Target, an anti-sigma factor antagonist from Micromonospora: MTDSGDRFSVVMEVLDHAVELRPVGEIDIATVSAFRAALWAAPARPVVRVDLSCVPLLSAAGVRALAAAHLRVRARGGELVLVDPAPVVARVLRVTGLHRVVPVRESGRARELLTCVAA

Starting antibody Fv, heavy and light variable domains: VH: QVQLQESGPGLVKPSETLSLTCTVSGYINDDYIYWGWIRQPPGKGLEWIGSISSSGTTYYNPSLKTRVTISVDTSKNQFSLKLSSVTAADTAVYYCARARVILIITINYRFMPFDIWGQGTMVTVSS VL: QSALTQPPSASGSPGQSVTISCTGTSSYIGRYNLVSWYQQHPGKAPKLMIYENSRRPSGVPDRFSGSKSGNTASLTVSGLQAEDEADYYCSSTDKDGLTVFGGGTKLTVL

Modelled complex:
Amino acid sequence: MTDSGDRFSVVMEVLDHAVELRPVGEIDIATVSAFRAALWAAPARPVVRVDLSCVPLLSAAGVRALAAAHLRVRARGGELVLVDPAPVVARVLRVTGLHRVVPVRESGRARELLTCVAA
Amino acid sequence: QVQLQESGPGLVKPSETLSLTCTVSGYINDDYIYWGWIRQPPGKGLEWIGSISSSGTTYYNPSLKTRVTISVDTSKNQFSLKLSSVTAADTAVYYCARARVILIITINYRFMPFDIWGQGTMVTVSS
Amino acid sequence: QSALTQPPSASGSPGQSVTISCTGTSSYIGRYNLVSWYQQHPGKAPKLMIYENSRRPSGVPDRFSGSKSGNTASLTVSGLQAEDEADYYCSSTDKDGLTVFGGGTKLTVL
Repeated sequence: MTDSGDRFSVVMEVLDHAVELRPVGEIDIATVSAFRAALWAAPARPVVRVDLSCVPLLSAAGVRALAAAHLRVRARGGELVLVDPAPVVARVLRVTGLHRVVPVRESGRARELLTCVAA
Repeated sequence: QVQLQESGPGLVKPSETLSLTCTVSGYINDDYIYWGWIRQPPGKGLEWIGSISSSGTTYYNPSLKTRVTISVDTSKNQFSLKLSSVTAADTAVYYCARARVILIITINYRFMPFDIWGQGTMVTVSS
Repeated sequence: QSALTQPPSASGSPGQSVTISCTGTSSYIGRYNLVSWYQQHPGKAPKLMIYENSRRPSGVPDRFSGSKSGNTASLTVSGLQAEDEADYYCSSTDKDGLTVFGGGTKLTVL
């Protein structure tokens, strides 16, 4: 019944001065190409936010995709920001050192009550 | 801050064409923004008329599609509504609105919540 | 007749919670649809209160919440206040970009 598209999705919300990307599901070898494509699809905005609150797993390939997106966003004059990683993902960002080059923020607003449904 | 203002005649005769313009403060030329027209007859609910992207892609309410034209002029930061062959049933408050695009990238579905609305303009169809 | 069905009225006393439903076919309220809710006070333009089923725009109090289950979306207003008395409309877009509004619900604060 389900394919990789059914268990992993990325919602993109385009705002006046930001774009928000909200991946839902694990970012691993089966899903990282879709995640990379979504990061590439983001239009130029001063801020590109990636909401990691619905990502229960971030592989090394996922970290590399974020690092590449950071460089691309910066080359276009913007800033990539990671938002609300779950504790296990936050640890991956720390162990790999990505948190030292890409800001990691906590929104506080919807973190405790988020509903994570892959479309 | 983006602001929207409707303009046009408040009185239109039956069988003629209702013509409204929405003037947008700020840039209109963005493929991730849609511009919509919504109407509300007195005492009734909201009815979506149609939406247009800055590149000219249109979506029309099927019940109105044969009578509706929506266009955009990015050089004037305006988009417009023409509704032909009006009757008393077309009497309503007409709103222009900006839709913020939400895209489910993995299945390429677009959703367009209207996050900024004009004040609305009353159009009466009467002889 | 609207493709999205809402009760025509709802009521509650101050401090209570009220839930307004919005039911549609799977074309408008299905697995992929992202439902929005609008508040409209008399004589005023609608205001976006909920989008993407459950998200609040900046400035909307957290006592407004949304959810979707099956073919029904719900708006819940908790801690009901006098200024919440208004008309409420749900809205959705189908896969072809056609947008519909529900018929509206008049919320009365008793």

The site centres on a target strand running from Ser9 to Val14 and the loop that follows it, Leu15 and Asp16. Nearby are a helix bearing Ala38 and Ala41, a loop with Pro43 and Arg45, a strand carrying Arg22, and the C-terminal tail. In the starting design, CDR-H3 lies along the central strand and makes backbone hydrogen bonds to Val10, Met12 and Val14, while the light chain reaches Glu13, Arg22 and the tail.

Antibody residues are prefixed H: (heavy) or L: (light), target residues have no prefix, and numbering is sequential along each chain. All structures and binding effects here are predictions, as none of these antibodies has been made or assayed. Each round mutates the parent, the best design up to that point, and is compared with it.

## Round 1: H:Val101 and H:Leu103

Mutating H:valine 101 to proline and H:leucine 103 to isoleucine, both in CDR-H3, gives a predicted gain. H:Ile103 does what leucine did, hydrogen bonding to the Met12 backbone and resting against that residue. H:Pro101 gives up valine's backbone hydrogen bond to Val14 and only grazes Met12, Glu13 and Val14. Elsewhere, H:Tyr32 leaves Met12, and H:Arg100 loses its salt bridge to Glu13.

These lost contacts do not explain a gain. Proline restricts the backbone and β-branched isoleucine suits an extended chain, so the pair may hold the loop in a shape that fits the strand. Neither can be credited alone, and both are carried forward.

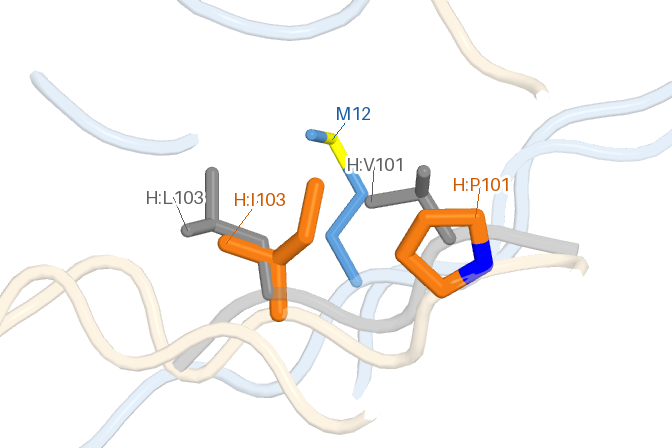
H:valine 101 to proline and H:leucine 103 to isoleucine near Met12, with old side chains in gray, new ones in orange and target residues in blue. Each close-up shows one of several predicted models, with close polar atoms joined by dashes; the description keeps to bonds found in a majority of the models.

## Round 2: H:Ile105

With H:isoleucine 105 to valine, further along CDR-H3, predicted binding is about the same. Valine is a carbon smaller, yet it keeps the backbone hydrogen bond to Val10 and the nonpolar contacts with Met12 and Ala38, so the extra carbon appears dispensable. Among other shifts, H:Thr106 meets Val10 and L:Arg55 loses a salt bridge to Glu13. The parent keeps isoleucine.

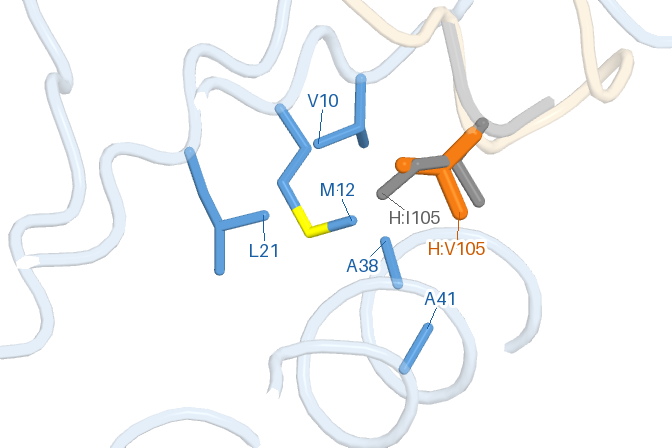
H:isoleucine 105 to valine among Val10, Met12, Leu21, Ala38 and Ala41.

## Round 3: L:Tyr51

The mutation of L:tyrosine 51 to asparagine, in the framework just before CDR-L2, brings a predicted gain. In the parent the tyrosine only brushes Glu13, and asparagine makes no lasting contact with the target, so any benefit is probably indirect. H:Arg100 now lies against Glu13, and L:Arg55 is no longer close to the like charge of Arg22. Removing a bulky ring may give these arginines room to settle around the glutamate. L:Asn51 joins the parent.

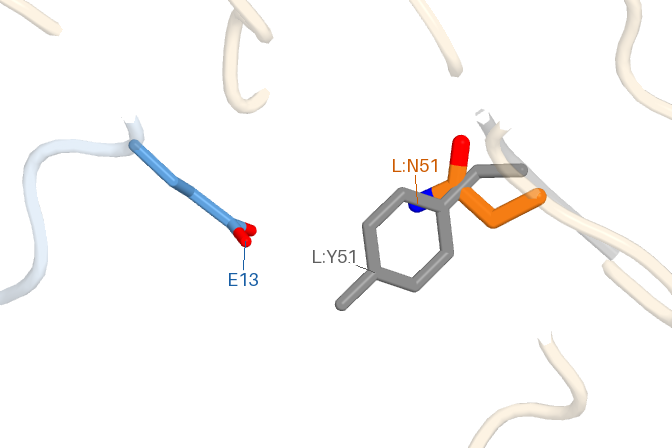
L:tyrosine 51 to asparagine, shown with Glu13.

## Round 4: H:Arg100

A predicted loss follows from H:arginine 100 to lysine in CDR-H3. The parent's arginine lies against Glu13 and Leu15, hydrogen bonds to the Val14 backbone and forms a salt bridge with Asp16. Lysine keeps only the salt bridge, and L:Glu52 ends up near the like charge of Glu13. Positive charge alone seems insufficient: arginine's flat guanidinium group can donate hydrogen bonds in several directions while offering a broad face for contact. The mutation is dropped.

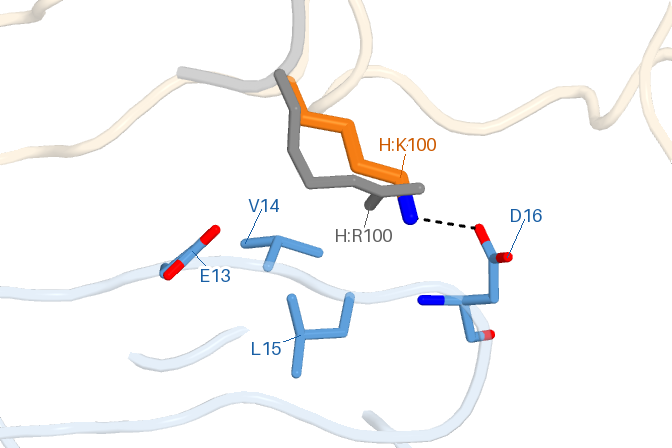
H:arginine 100 to lysine beside Glu13, Val14, Leu15 and Asp16.

## Round 5: H:Arg100

Changing H:arginine 100 to histidine produces a predicted loss. The ring touches Val14 and Leu15 and hydrogen bonds to Asp16, but the Glu13 contact and the bond to the Val14 backbone disappear. H:Arg98 takes over the salt bridge to Asp16, and H:Asp30 is no longer near that acid. These adjustments apparently cannot make up for a shorter, mostly uncharged side chain, and arginine stays.

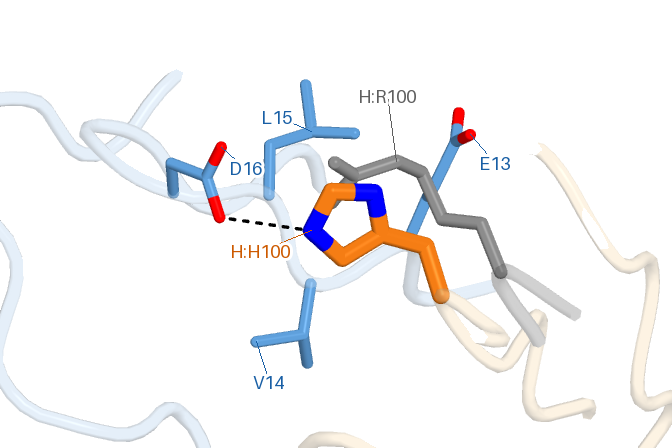
H:arginine 100 to histidine, with the target segment from Glu13 to Asp16.

## Round 6: H:Ile103 and L:Arg55

Together, H:isoleucine 103 to leucine and L:arginine 55 to lysine, the latter in CDR-L2, lead to a predicted loss. Leucine, the starting residue, preserves both the backbone bond and the side-chain contact with Met12, and lysine preserves the salt bridge to Glu13. The contacts therefore offer no explanation. The cost could lie in the loss of β-branching, the loss of the guanidinium group, or both. Neither mutation is kept.

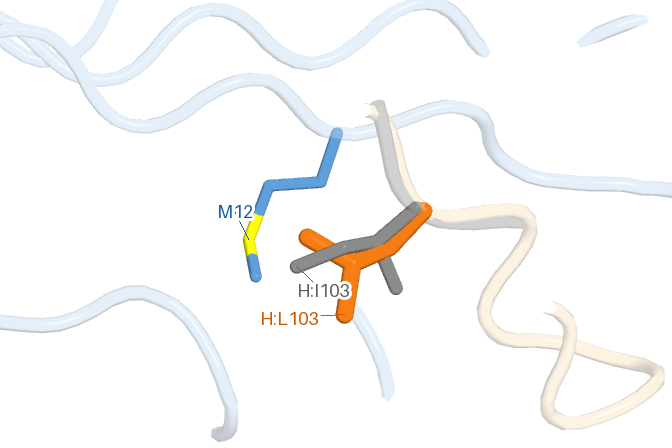
H:isoleucine 103 to leucine next to Met12.

## Round 7: H:Tyr32 and H:Arg100

Pairing H:tyrosine 32 to aspartate, in CDR-H1, with H:arginine 100 to histidine results in a predicted loss. Tyrosine spans the nonpolar Val14 and Pro43, whereas aspartate reaches only Val14. Histidine behaves as in round 5, with H:Arg98 again bridging to Asp16, and H:Pro101 gains a backbone hydrogen bond to Val14. Since histidine is unfavorable by itself, the share due to aspartate is unclear. The parent stands.

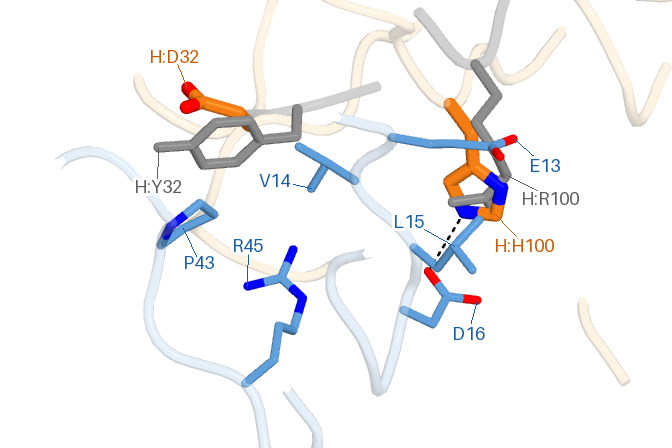
H:tyrosine 32 to aspartate and H:arginine 100 to histidine, with Glu13 to Asp16, Pro43 and Arg45.

## Round 8: H:Ser53

In CDR-H2, H:serine 53 to asparagine leaves predicted binding essentially unchanged. Neither residue settles against the target, and exchanging small polar side chains away from the interface would be expected to matter little. Serine is retained.

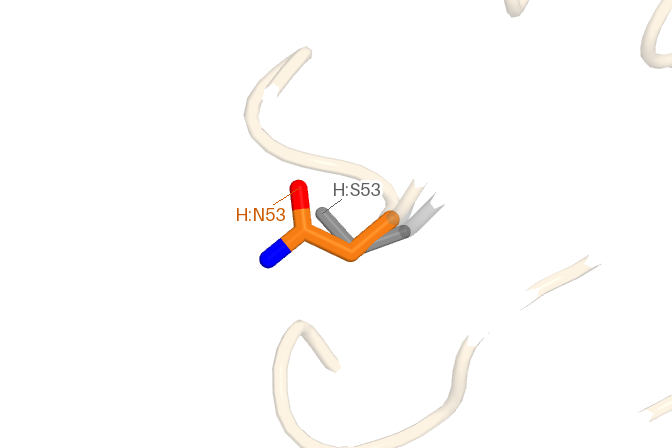
H:serine 53 to asparagine, with no target residue near enough to be drawn.

## Round 9: H:Arg100

Mutating H:arginine 100 to glycine causes a large predicted loss. With no side chain, the position loses Glu13, Leu15 and Asp16 and keeps only a faint touch on Val14. H:Arg98 bridges to Asp16, H:Tyr32 hydrogen bonds to the Ala41 backbone and L:Arg31 meets Asp6, but these do not compensate. Glycine fares worse than lysine or histidine, plausibly because they each retain part of arginine's role, and it may also loosen the loop. It is discarded.

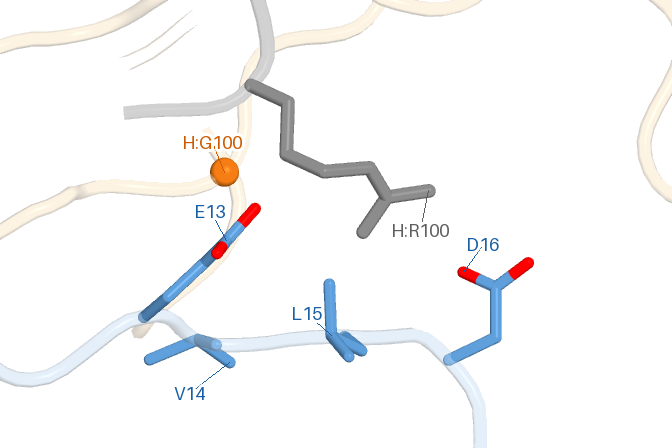
H:arginine 100 to glycine opposite Glu13, Val14, Leu15 and Asp16.

## Round 10: H:Tyr32 and H:Ser54

The combination of H:tyrosine 32 to aspartate and H:serine 54 to alanine comes out as a predicted loss. This time aspartate touches both Val14 and Pro43 and adds a salt bridge to Arg45, while L:Arg55 comes near the like charge of Arg22. Position 54, in CDR-H2, has no stable target contact with either residue.

Aspartate is thus the likelier cause, though it is not isolated. A carboxylate is costly to strip of water beside nonpolar residues, and a surface salt bridge may not repay that cost or replace an aromatic ring. Both mutations are set aside.

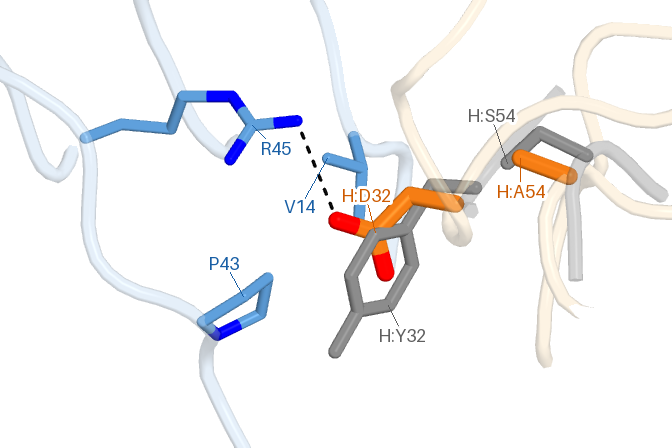
H:tyrosine 32 to aspartate and H:serine 54 to alanine, with Val14, Pro43 and Arg45.

## Round 11: H:Arg100

For H:arginine 100 to proline, the result is a large predicted loss. Like glycine, proline merely skims Val14 and cannot reach Asp16. H:Arg98 and H:Tyr32 adjust as in round 9, and H:Pro101 gains a backbone bond to Val14. That the most flexible and the most constrained residues both fare so poorly suggests that the missing arginine side chain is the main problem. The parent is unchanged.

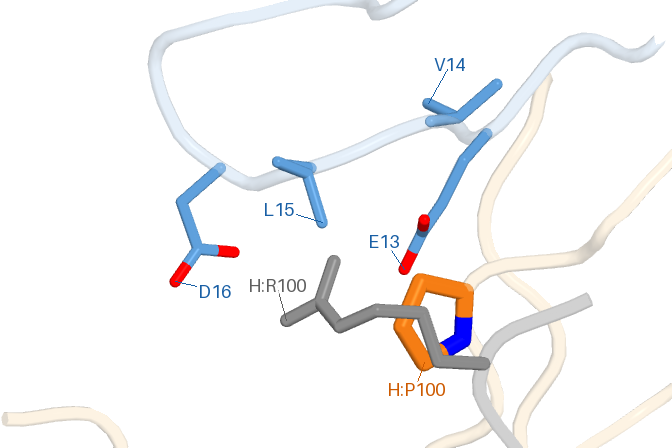
H:arginine 100 to proline facing the segment from Glu13 to Asp16.

## Round 12: H:Ile105

A large predicted loss accompanies H:isoleucine 105 to phenylalanine. The backbone bond to Val10 survives, but the ring sits against Ala38 and Ala41 on the helix and abandons Met12. The disturbance extends along the loop, as H:Arg100 loses contact with Glu13, and L:Glu52 comes close to that same acid. The space between strand and helix probably cannot take a wide, rigid ring without displacing CDR-H3. Isoleucine remains.

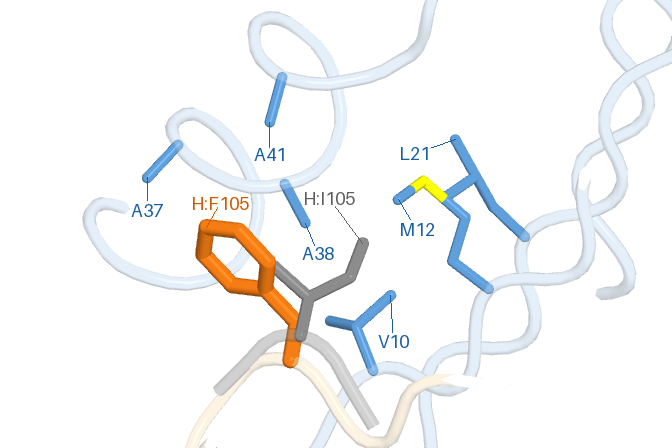
H:isoleucine 105 to phenylalanine near Val10, Met12, Leu21, Ala37, Ala38 and Ala41.

## Round 13: H:Tyr32 and H:Pro101

Combining H:tyrosine 32 to aspartate with H:proline 101 to valine yields a large predicted loss. Direct contacts change little: aspartate still meets Val14 and Pro43, and valine sits as lightly on the strand as proline, without recovering its original bond to Val14. In the light chain, L:Arg55 loses its salt bridge to Glu13 and L:Glu52 approaches that residue.

The loss exceeds those of the other designs with H:Asp32, which hints that proline helps by shaping the loop, although its effect is not separated here. Neither mutation is adopted.

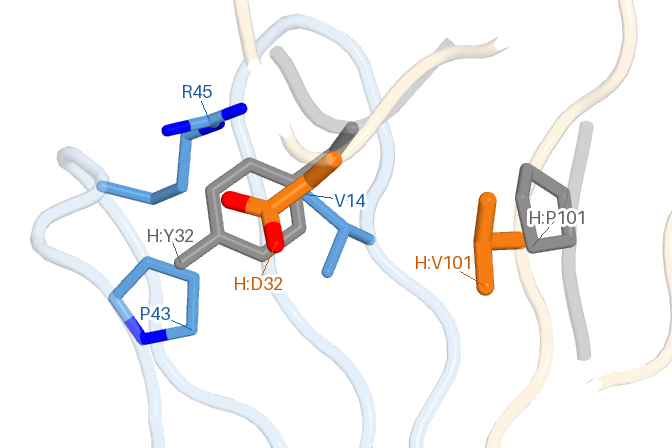
H:tyrosine 32 to aspartate and H:proline 101 to valine, shown with Val14, Pro43 and Arg45.

## Round 14: H:Ile105

Mutating H:isoleucine 105 to leucine makes no appreciable difference to predicted binding. Leucine holds the Val10 backbone bond, stays against Met12 and Ala38, and also reaches Ala41. Phenylalanine touches Ala41 too, so its loss more likely reflects its bulk and its departure from Met12. The parent keeps isoleucine.

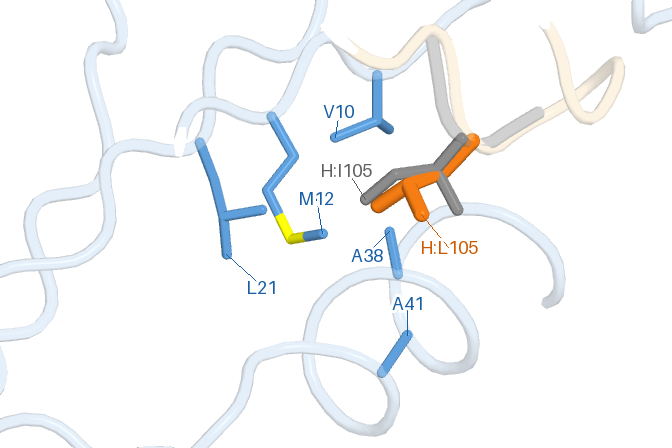
H:isoleucine 105 to leucine among Val10, Met12, Leu21, Ala38 and Ala41.

## The resulting design

The best design is the one from round 3: VH: QVQLQESGPGLVKPSETLSLTCTVSGYINDDYIYWGWIRQPPGKGLEWIGSISSSGTTYYNPSLKTRVTISVDTSKNQFSLKLSSVTAADTAVYYCARARPIIIITINYRFMPFDIWGQGTMVTVSS VL: QSALTQPPSASGSPGQSVTISCTGTSSYIGRYNLVSWYQQHPGKAPKLMINENSRRPSGVPDRFSGSKSGNTASLTVSGLQAEDEADYYCSSTDKDGLTVFGGGTKLTVL

It carries H:valine 101 to proline, H:leucine 103 to isoleucine and L:tyrosine 51 to asparagine. It shows a large predicted gain over the start, and its interface is modelled with confidence.

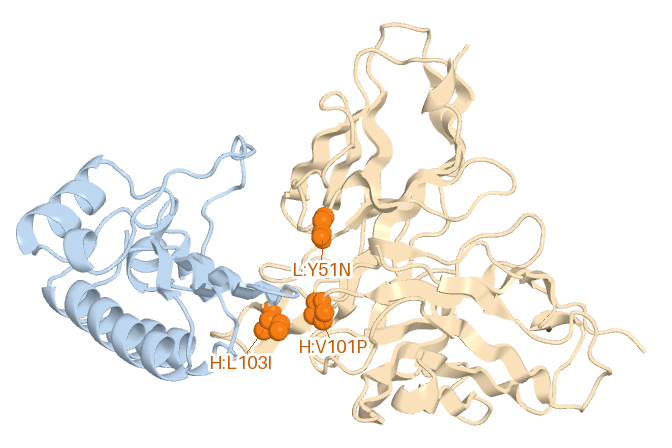
The whole final complex, with the target in pale blue, the antibody in pale orange and the side chains that differ from the start as orange spheres.

## What this target wants

The predictions favor a CDR-H3 that pairs with the target strand, with H:Ile103 bonded to the Met12 backbone and H:Ile105 to that of Val10. H:Pro101 and H:Ile103 are favored as a pair, perhaps for the shape they give the loop. Position 105 suits an aliphatic side chain that reaches Met12 and Ala38, whether isoleucine, valine or leucine. Position 100 calls for arginine, which alone among the residues tried engages the whole stretch from Glu13 to Asp16.

Around this core, the models favor asparagine over tyrosine at light-chain position 51 and, less certainly, keeping H:Tyr32 against Val14 and Pro43. Salt bridges line the rim, from H:Asp30 to Arg45, L:Glu52 to Arg22, L:Arg55 to Glu13 and L:Arg56 to Glu112, although none is tested alone.

The predictions argue against replacing H:Arg100, above all with glycine or proline, against phenylalanine at heavy-chain position 105, and probably against aspartate in place of H:Tyr32, even when it adds a salt bridge.